# Nanobody substitutions against a bacterial DUF302 domain-containing protein

Target, the DUF302 domain-containing protein: MASSFYTVESKLSAADAAKRLQEAVLKEKYGVIDVLNLKQIMAGKGVTYDDEAIVVSVCEPNYARKFLTLENTVASCLPCRISVTSRRGKTYISLPLPSAMFGLFSNGELAKAGAETEAALKRMVDAAKA

Starting nanobody, numbered sequentially along its chain: EVQLLESGGGLVQPGGSLRLSCAASGRTFSINETGWFRQAPGKGREFVATISNNGREIYYGDSVKGRFTISRDNSKNTAYLQMNSLRAEDTAVYYCAANLIVYLRPLRPSDVDYWGQGTQVTVSS

The two are predicted to dock like this:
């Protein structure tokens, strides 16, 4: 899955990396749609998970409209979900690349439109590396 | 901009209950976290509770855990603070607070993006 994702290690804790990521999203004029803490969700259902797993969902509404206009079923791949996870004391930020994900739809205009967002998304991820 | 309006404050006896409301207006779609602080006379603002927009990230200040419950109704852009088992030390002005991001921890006053005007809660015999 490494070829379909932009993944970096962060020097920050998962919580601090998620905070920096959200700040970077707002700086890029994107919206933070949702923040899921999967560890806490699992704990609430009686399942213990010892690492961190945070999902930050981000959206730019004009691009969302453009994607949906080109391919209505792309909705199942929206909004973009950036993960902030831990393993063996290290924090990782992982971005599923729109060009890779939208390739599932065999729609060249959609793939091109998705690729237009990748530079901003990568900047958001890089800001949270510390 | 975002405007926050608190309501539901008042006078209540020790051991009683009170429910505060915080109605948000303006650019409410940008709010991802809503919470409450309180300020007793001569003191700084103390964190009380916070809740994320999806309702899953909830934090309480140590002094209110088990007695207060934060909730929200997204259809009304309103957050609620249910205060049970009230004590004299709960007497304060209660401020609604809102943030553009989710902090994943108890908040400090410096974290807050928007403040309400406050509503007085008085707990006395």
């Amino acid at each position: 899955m490494a070829s379909s994702f932009y993944t970096v290690e962060s020097k920050l804790s998962a919580a601090d990396a998620a905070k920096r990521l959200q700040e970077a999203v707002l700086k890029e004029k994107y919206g933070v749609i949702d923040v899921l803490n999967l560890k806490q969700i699992m704990a609430g259902k009686g399942v213990t998970y010892d690492d961190e797993a945070i999902v930050v969902s981000v959206c730019e509404p004009n691009y969302a409209r453009k994607f949906l206009t080109l391919e209505n079923t792309v909705a199942s791949c929206l909004p973009c979900r950036i993960s902030v996870t831990s393993r063996r004391g290290k924090t990782y930020i992982s971005l599923p690349l729109p060009s890779a994900m939208f390739g599932l739809f065999s729609n060249g205009e959609l793939a091109k439109a998705g690729a237009e967002t990748e530079a901003a998304l990568k900047r958001m991820v890089d800001a949270a590396k510390a | 901009e975002v405007q926050l309006l608190e309501s539901g404050g008042g006078l209540v006896q020790p051991g009683g209950s009170l429910r505060l409301s915080c109605a948000a207006s303006g650019r409410t779609f940008s709010i991802n976290e809503t919470g409450w602080f309180r300020q007793a006379p001569g003191k700084g603002r103390e964190f009380v509770a916070t809740i994320s927009n999806n309702g899953r990230e909830i934090y309480y200040g140590d002094s209110v855990k088990g007695r207060f419950t934060i909730s929200r109704d997204n259809s009304k852009n309103t957050a609620y603070l249910q205060m049970n088992s009230l004590r004299a030390e709960d007497t304060a002005v209660y401020y609604c607070a809102a943030n553009l991001i989710v902090y994943l921890r108890p908040l400090r006053p410096s974290d807050v993006d928007y403040w309400g005007q406050g509503t007085q809660v008085t707990v006395s015999s």

Every structure and binding effect described here is computed, and none is measured.

## E57R/Y103R

What does arginine do at nanobody positions 57 and 103? Predicted affinity is lower than for the template, the best design so far, which here is the starting nanobody. In the template, E57 in CDR2 grazes target N37 and Q40, while Y103 in CDR3 rests against target K19. The mutant has no reliable modelled pose. Arginine might repel that lysine, but the substitutions cannot be judged separately.

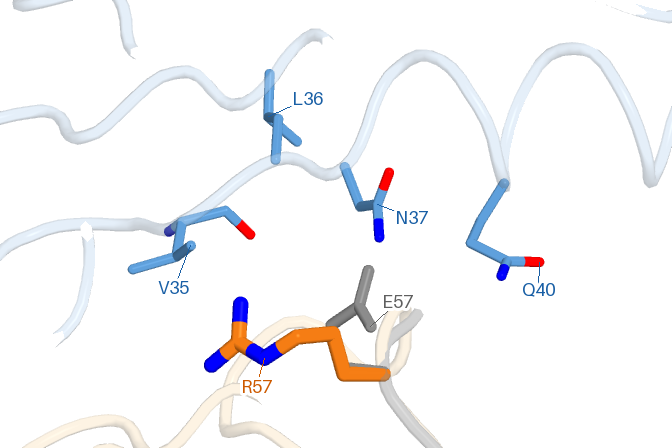
E57R, laid onto the template's pose, with the old side chain gray, the new one orange, and target V35, L36, N37 and Q40 blue. Dashes in these pictures mark polar contacts in a single prediction; the description keeps to bonds found in a majority of the models.

## I101M/V102D

How does CDR3 respond to methionine and aspartate? Predicted binding is much weaker. Template I101 packs against target Q22 and L26, while V102 touches target V35 and hydrogen-bonds to Q22 through its own backbone. The mutant cannot be placed with confidence. Burying a charge against the target's valine is a plausible cost.

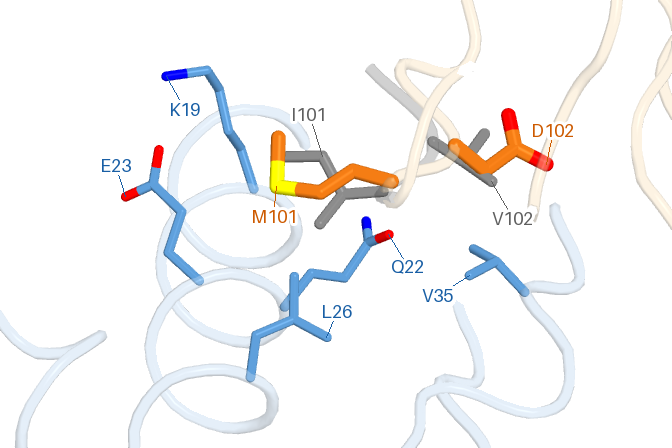
I101M/V102D with target K19, Q22, E23, L26 and V35.

## N54K/L100T/Y103L

What follows from changing CDR2 and CDR3 together? This mutant ranks lower. Template N54 hydrogen-bonds to target D34 and the backbone of V35, L100 leans on target L26, and Y103 meets target K19. Threonine and leucine offer less nonpolar surface than the residues they replace, but without a trustworthy pose the cause stays open.

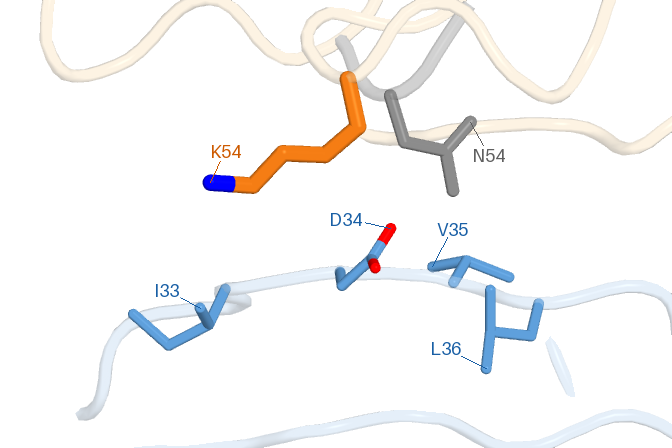
N54K with target I33, D34, V35 and L36.

## N54D/I101L/V102R

How do aspartate, leucine and arginine fare at these positions? The mutant is expected to be a much weaker binder, and its placement is uncertain. Aspartate cannot donate the side-chain hydrogen bonds that N54 can, and it may repel target D34. Arginine also seems ill suited to the nonpolar contact that nanobody V102 makes with target V35.

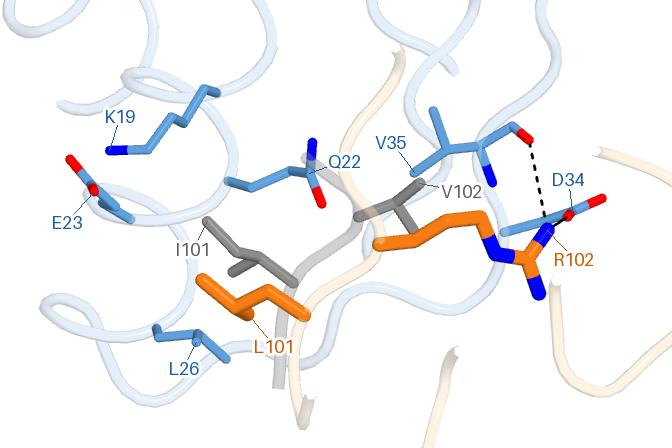
I101L/V102R with target K19, Q22, E23, L26, D34 and V35.

## N32P/R56Y/E57Q

What happens with proline in CDR1 and a less charged CDR2? Predicted affinity is higher, and this mutant becomes the template. R56 only brushes target L36 and I41, whereas Y56 packs against both. Unlike the loosely engaged E57, Q57 lies against target L36 and N37 and hydrogen-bonds to the backbones of V35 and N37, with an amide that can donate as well as accept. P32 gives up the hydrogen bond from N32 to the target's V32 backbone, so the CDR2 gains probably outweigh that loss, though no substitution is isolated.

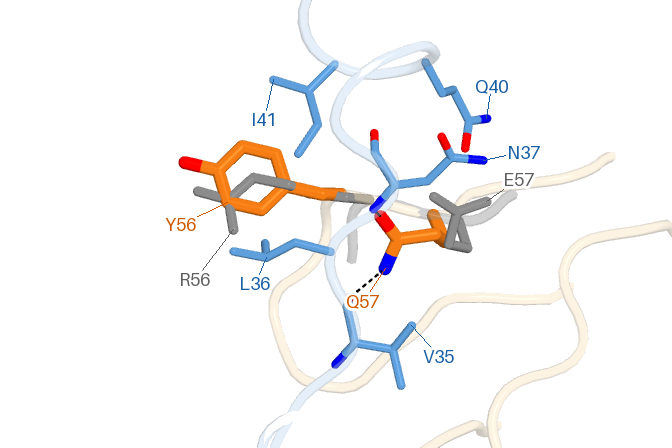
E57Q/R56Y with target V35, L36, N37, Q40 and I41.

## I101V/V102I

What if the neighboring isoleucine and valine trade places? The swap is expected to hurt greatly. The template's contacts here, with target Q22, L26 and V35, give way to an unreliable pose. Both residues remain branched and hydrophobic, which suggests that exact size matters at one position or both.

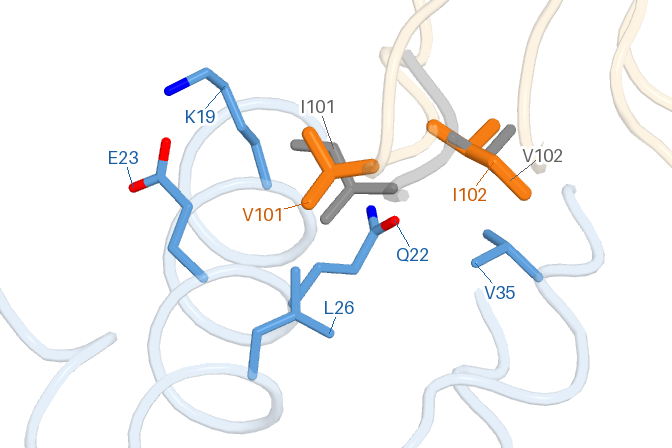
I101V/V102I with target K19, Q22, E23, L26 and V35.

## F29L/Y56K/I58L

What comes of replacing two aromatic residues and an isoleucine? Predicted binding is weaker. Template F29 in CDR1 covers target G31, I33 and P61, but leucine reaches only I33. K56 keeps target I41 and loses L36, while position 58 skims target Q40 either way. Reduced nonpolar packing is the likely explanation.

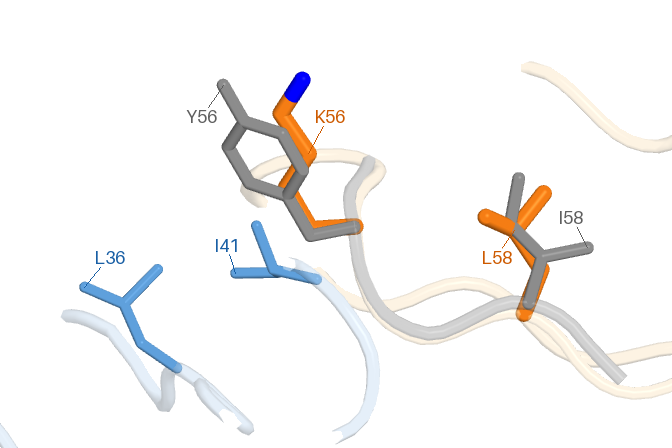
Y56K/I58L with target L36 and I41.

## F29P/I58P/Y103W

How does the nanobody take two prolines and a tryptophan? The mutant ranks lower. P29 has no steady hold on the target, P58 still only grazes target Q40, and W103 meets target K19 as tyrosine does. Nanobody Q57 and L104 gain packing on target Q40 and V35, respectively, apparently too little to offset losing the F29 ring.

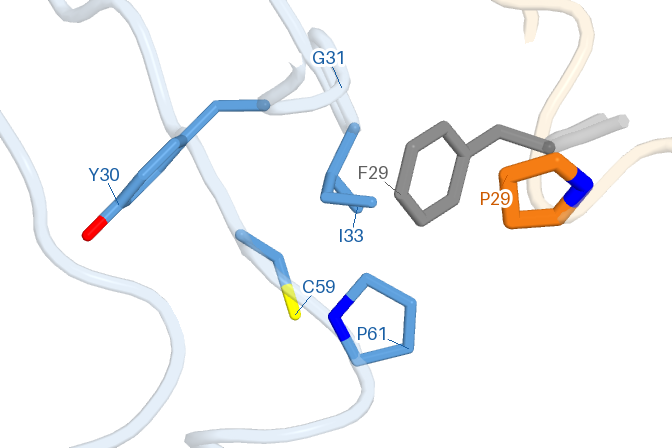
F29P with target Y30, G31, I33, C59 and P61.

## F29M/P32Y/Q57H

What is the effect of methionine and tyrosine in CDR1, with histidine in CDR2? Predicted affinity is lower. H57 packs against target L36, N37, Q40 and I41, hydrogen-bonding to Q40 and the N37 backbone but losing the bond to V35. CDR3 also picks up contacts. However, neither M29 nor Y32 engages the target consistently, so losing the CDR1 grip may outweigh the gains.

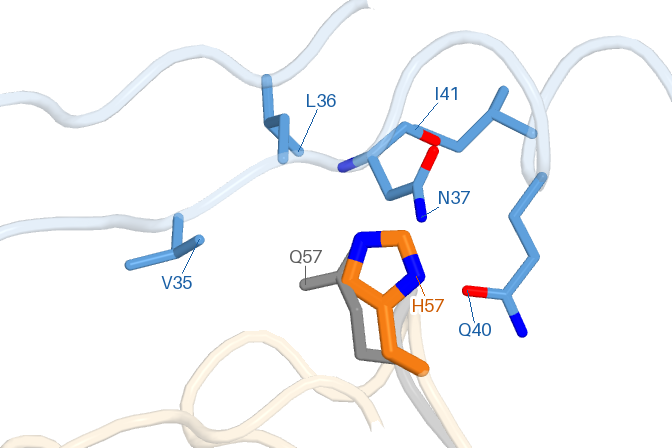
Q57H with target V35, L36, N37, Q40 and I41.

## Y56F/Y103P/L104I

How does the design fare with both tyrosines replaced and isoleucine at 104? Predicted binding is far weaker. Yet F56 still packs against target L36 and I41, P103 still meets K19, and I104 keeps I54 while adding A15. The contacts do not explain the drop, though proline could strain the CDR3 backbone.

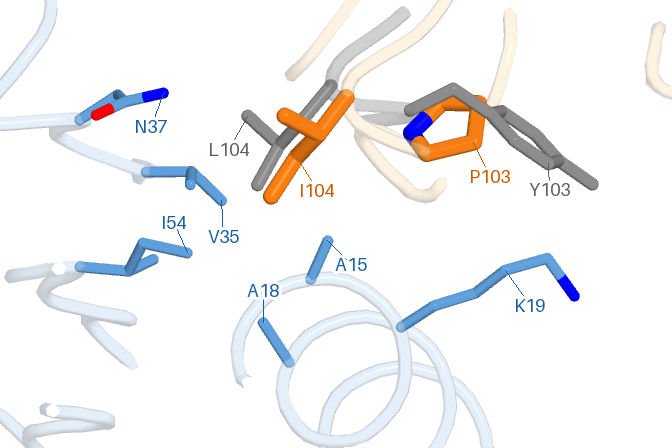
L104I/Y103P with target A15, A18, K19, V35, N37 and I54.

## N53Y/N54K/Y103W

What do three larger side chains do? Predicted affinity is about unchanged, and the template stays. Y53 trades a hydrogen bond to the target's I33 backbone for packing on I33 and D34. K54 loses the bond to target V35 but bonds to D34 through its own backbone, and nanobody S52 gains a bond to D34. W103 keeps target K19, while Q57 and L104 lose packing on target N37 and I54, respectively. Gains and losses appear to cancel.

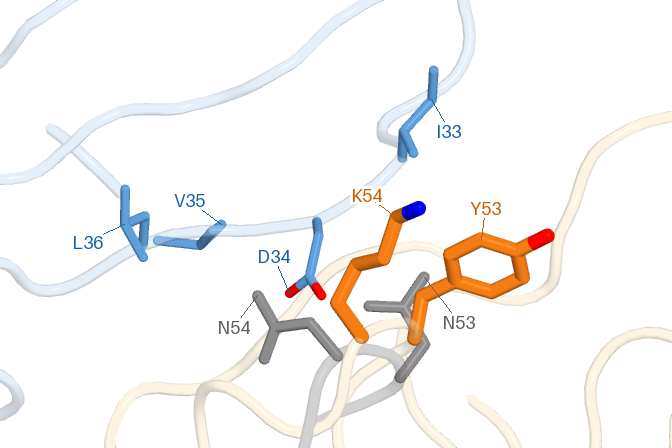
N54K/N53Y with target I33, D34, V35 and L36.

## N53Y/L104M

What if tyrosine at 53 is paired with methionine at 104? This is expected to be a stronger binder, and both substitutions enter the template. Y53 loses the hydrogen bond to the target's I33 backbone and makes only glancing contact with I33 and D34. M104 packs on target V35 as well as I54, which L104 already reaches. Flexible methionine, fitting between these branched side chains, is the likelier source of the gain.

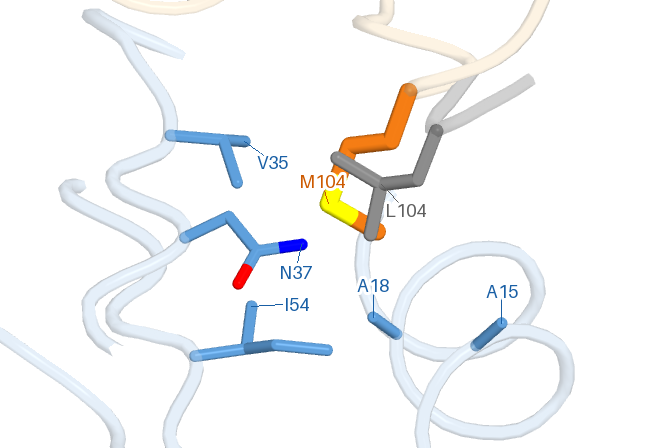
L104M with target A15, A18, V35, N37 and I54.

## F29V/Q57F

What happens when phenylalanine leaves position 29 and appears at 57? The mutant ranks far lower. V29 loses the contact that F29 makes with target P61. F57 touches target V35 as well as N37, and Y53 settles against target D34. However, nanobody Y59 loses its hydrogen bond to target Q40, and M104 comes away from target V35 and I54. Losses across all three loops suggest a disturbed overall fit.

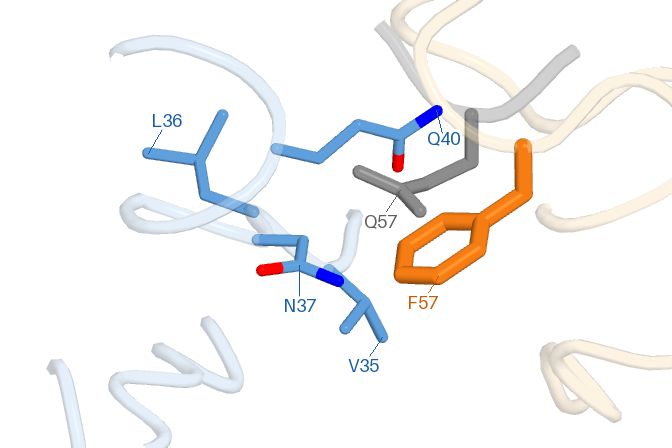
Q57F with target V35, L36, N37 and Q40.

## F29M/S30W/Y53N

How does tryptophan at 30 fare alongside methionine at 29 and a return to asparagine at 53? The combination is expected to help, and it becomes the template. M29 lets go of target P61, but W30 spreads over target G31, I33, C59 and P61, where S30 only brushes V32 and I33. N53 restores the hydrogen bond to the target's I33 backbone. The broad indole ring seems to take over the role of F29, which could explain why removing that phenylalanine is tolerated here.

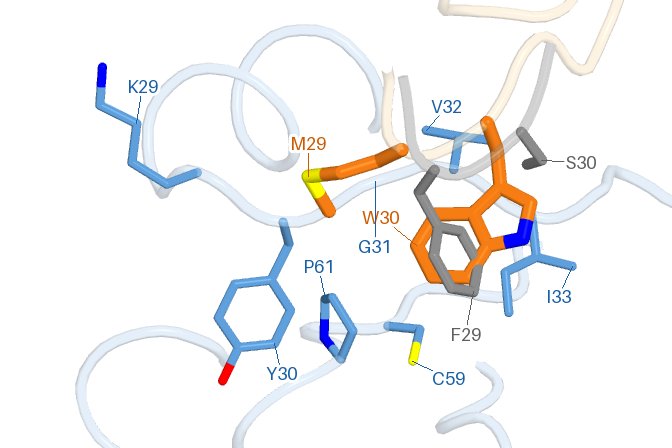
S30W/F29M with target K29, Y30, G31, V32, I33, C59 and P61.

## N53L/L100S/Y103W

What do leucine, serine and tryptophan bring at these positions? Predicted affinity is much lower. L53 touches target I33 but has no side-chain group to bond with its backbone. S100 still meets target L26, with far less nonpolar surface, and W103 keeps target K19. Since Y103W also appears in a mutant that ranks level with its template, the other substitutions are the likelier causes.

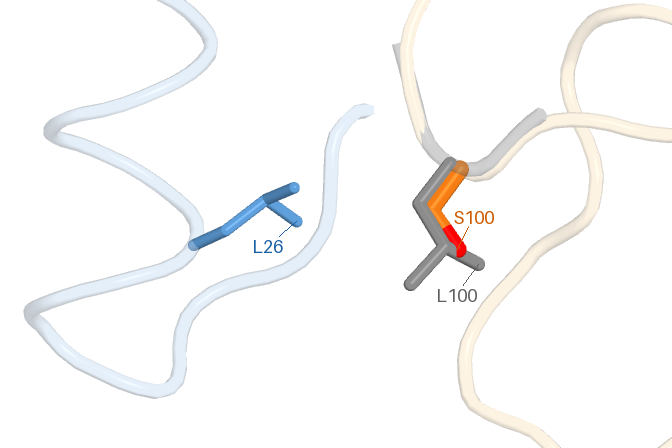
L100S with target L26.

## N54I/I101F/V102F

What is the effect of isoleucine in CDR2 and two phenylalanines in CDR3? The mutant is expected to be a far weaker binder, and no dependable pose emerges. Isoleucine cannot reproduce the side-chain hydrogen bonding of N54, which in the template bonds to the target's V35 backbone. The rings may also crowd target Q22, L26 and V35, where I101 and V102 fit.

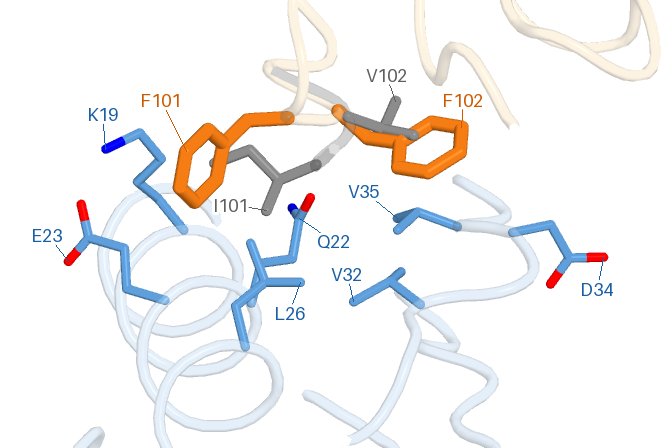
V102F/I101F with target K19, Q22, E23, L26, V32, D34 and V35.

## P32L/Y56D/Q57K

What follows from leucine in CDR1 and opposite charges in CDR2? Predicted binding is much weaker. In the template, P32 packs on target V32, Y56 covers target L36 and I41, and Q57 bonds to the target's V35 and N37 backbones. The mutant's position is unresolved, but aspartate is probably a poor partner for that hydrophobic pair, and lysine lacks glutamine's ability to accept a side-chain hydrogen bond.

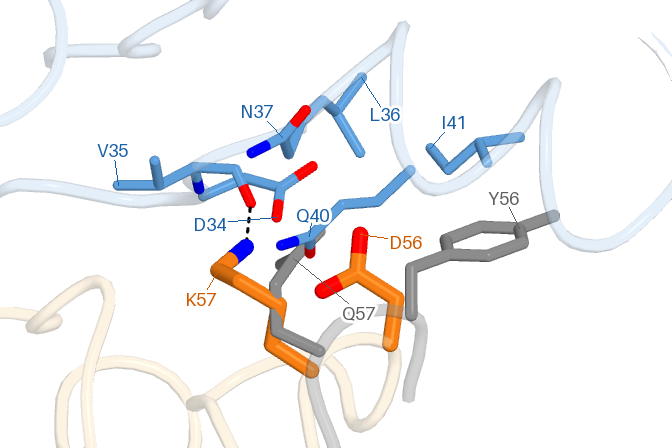
Q57K/Y56D with target D34, V35, L36, N37, Q40 and I41.

## N53Q/N54D

How do close chemical relatives of the two asparagines compare? The mutant ranks lower. Q53 packs against target D34 but loses the bond to the I33 backbone. D54 exchanges the bond to target V35 for one from its own backbone to D34, placing two negative charges close together. Nanobody Y56 also loses target L36. Repulsion and lost bonds to the target's backbone probably both contribute.

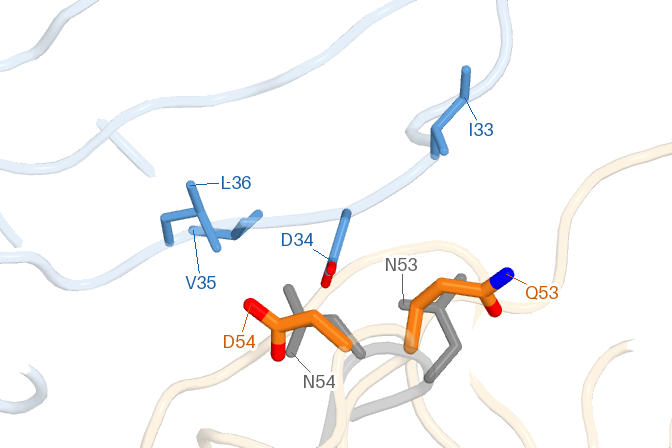
N54D/N53Q with target I33, D34, V35 and L36.

## What this target wants from a binder

The best design carries F29M/S30W/N32P/R56Y/E57Q/L104M. It ranks far higher than the starting nanobody, and its predicted interface is confident.

Its sequence: EVQLLESGGGLVQPGGSLRLSCAASGRTMWIPETGWFRQAPGKGREFVATISNNGYQIYYGDSVKGRFTISRDNSKNTAYLQMNSLRAEDTAVYYCAANLIVYMRPLRPSDVDYWGQGTQVTVSS

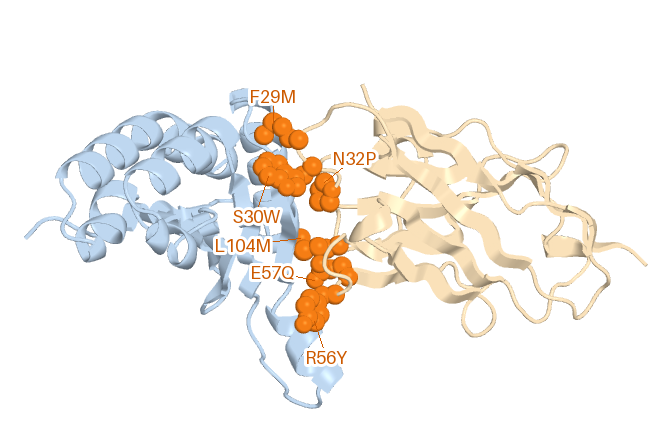
The final complex, with the target pale blue, the nanobody pale orange, and side chains that differ from the start as orange spheres.

The predictions favor hydrogen bonds along the target's exposed strand, flanked by well-fitted nonpolar packing. Because the substitutions come in groups, each preference is an inference.

In CDR1, they favor an aromatic ring over target G31, I33 and P61, supplied by W30 in the final design, with P32 against target V32. In CDR2, they favor neutral amides, with N53, N54 and Q57 bonding to the backbones of target I33, V35 and N37. Beside them, Y56 covers target L36 and I41, and Y59 bonds to target Q40.

In CDR3, they favor keeping L100, I101 and V102 against target Q22, L26 and V35, and a ring such as Y103 against target K19. Flexible, hydrophobic M104 suits the surface formed by target V35, N37 and I54.

The predictions disfavor negative charge at nanobody position 54 beside target D34, charged residues at 56, small polar residues at 100, and removing F29 without a replacement ring nearby. Positions 101 and 102 look the least forgiving: every mutant that changes the pair, even conservatively, ranks far lower.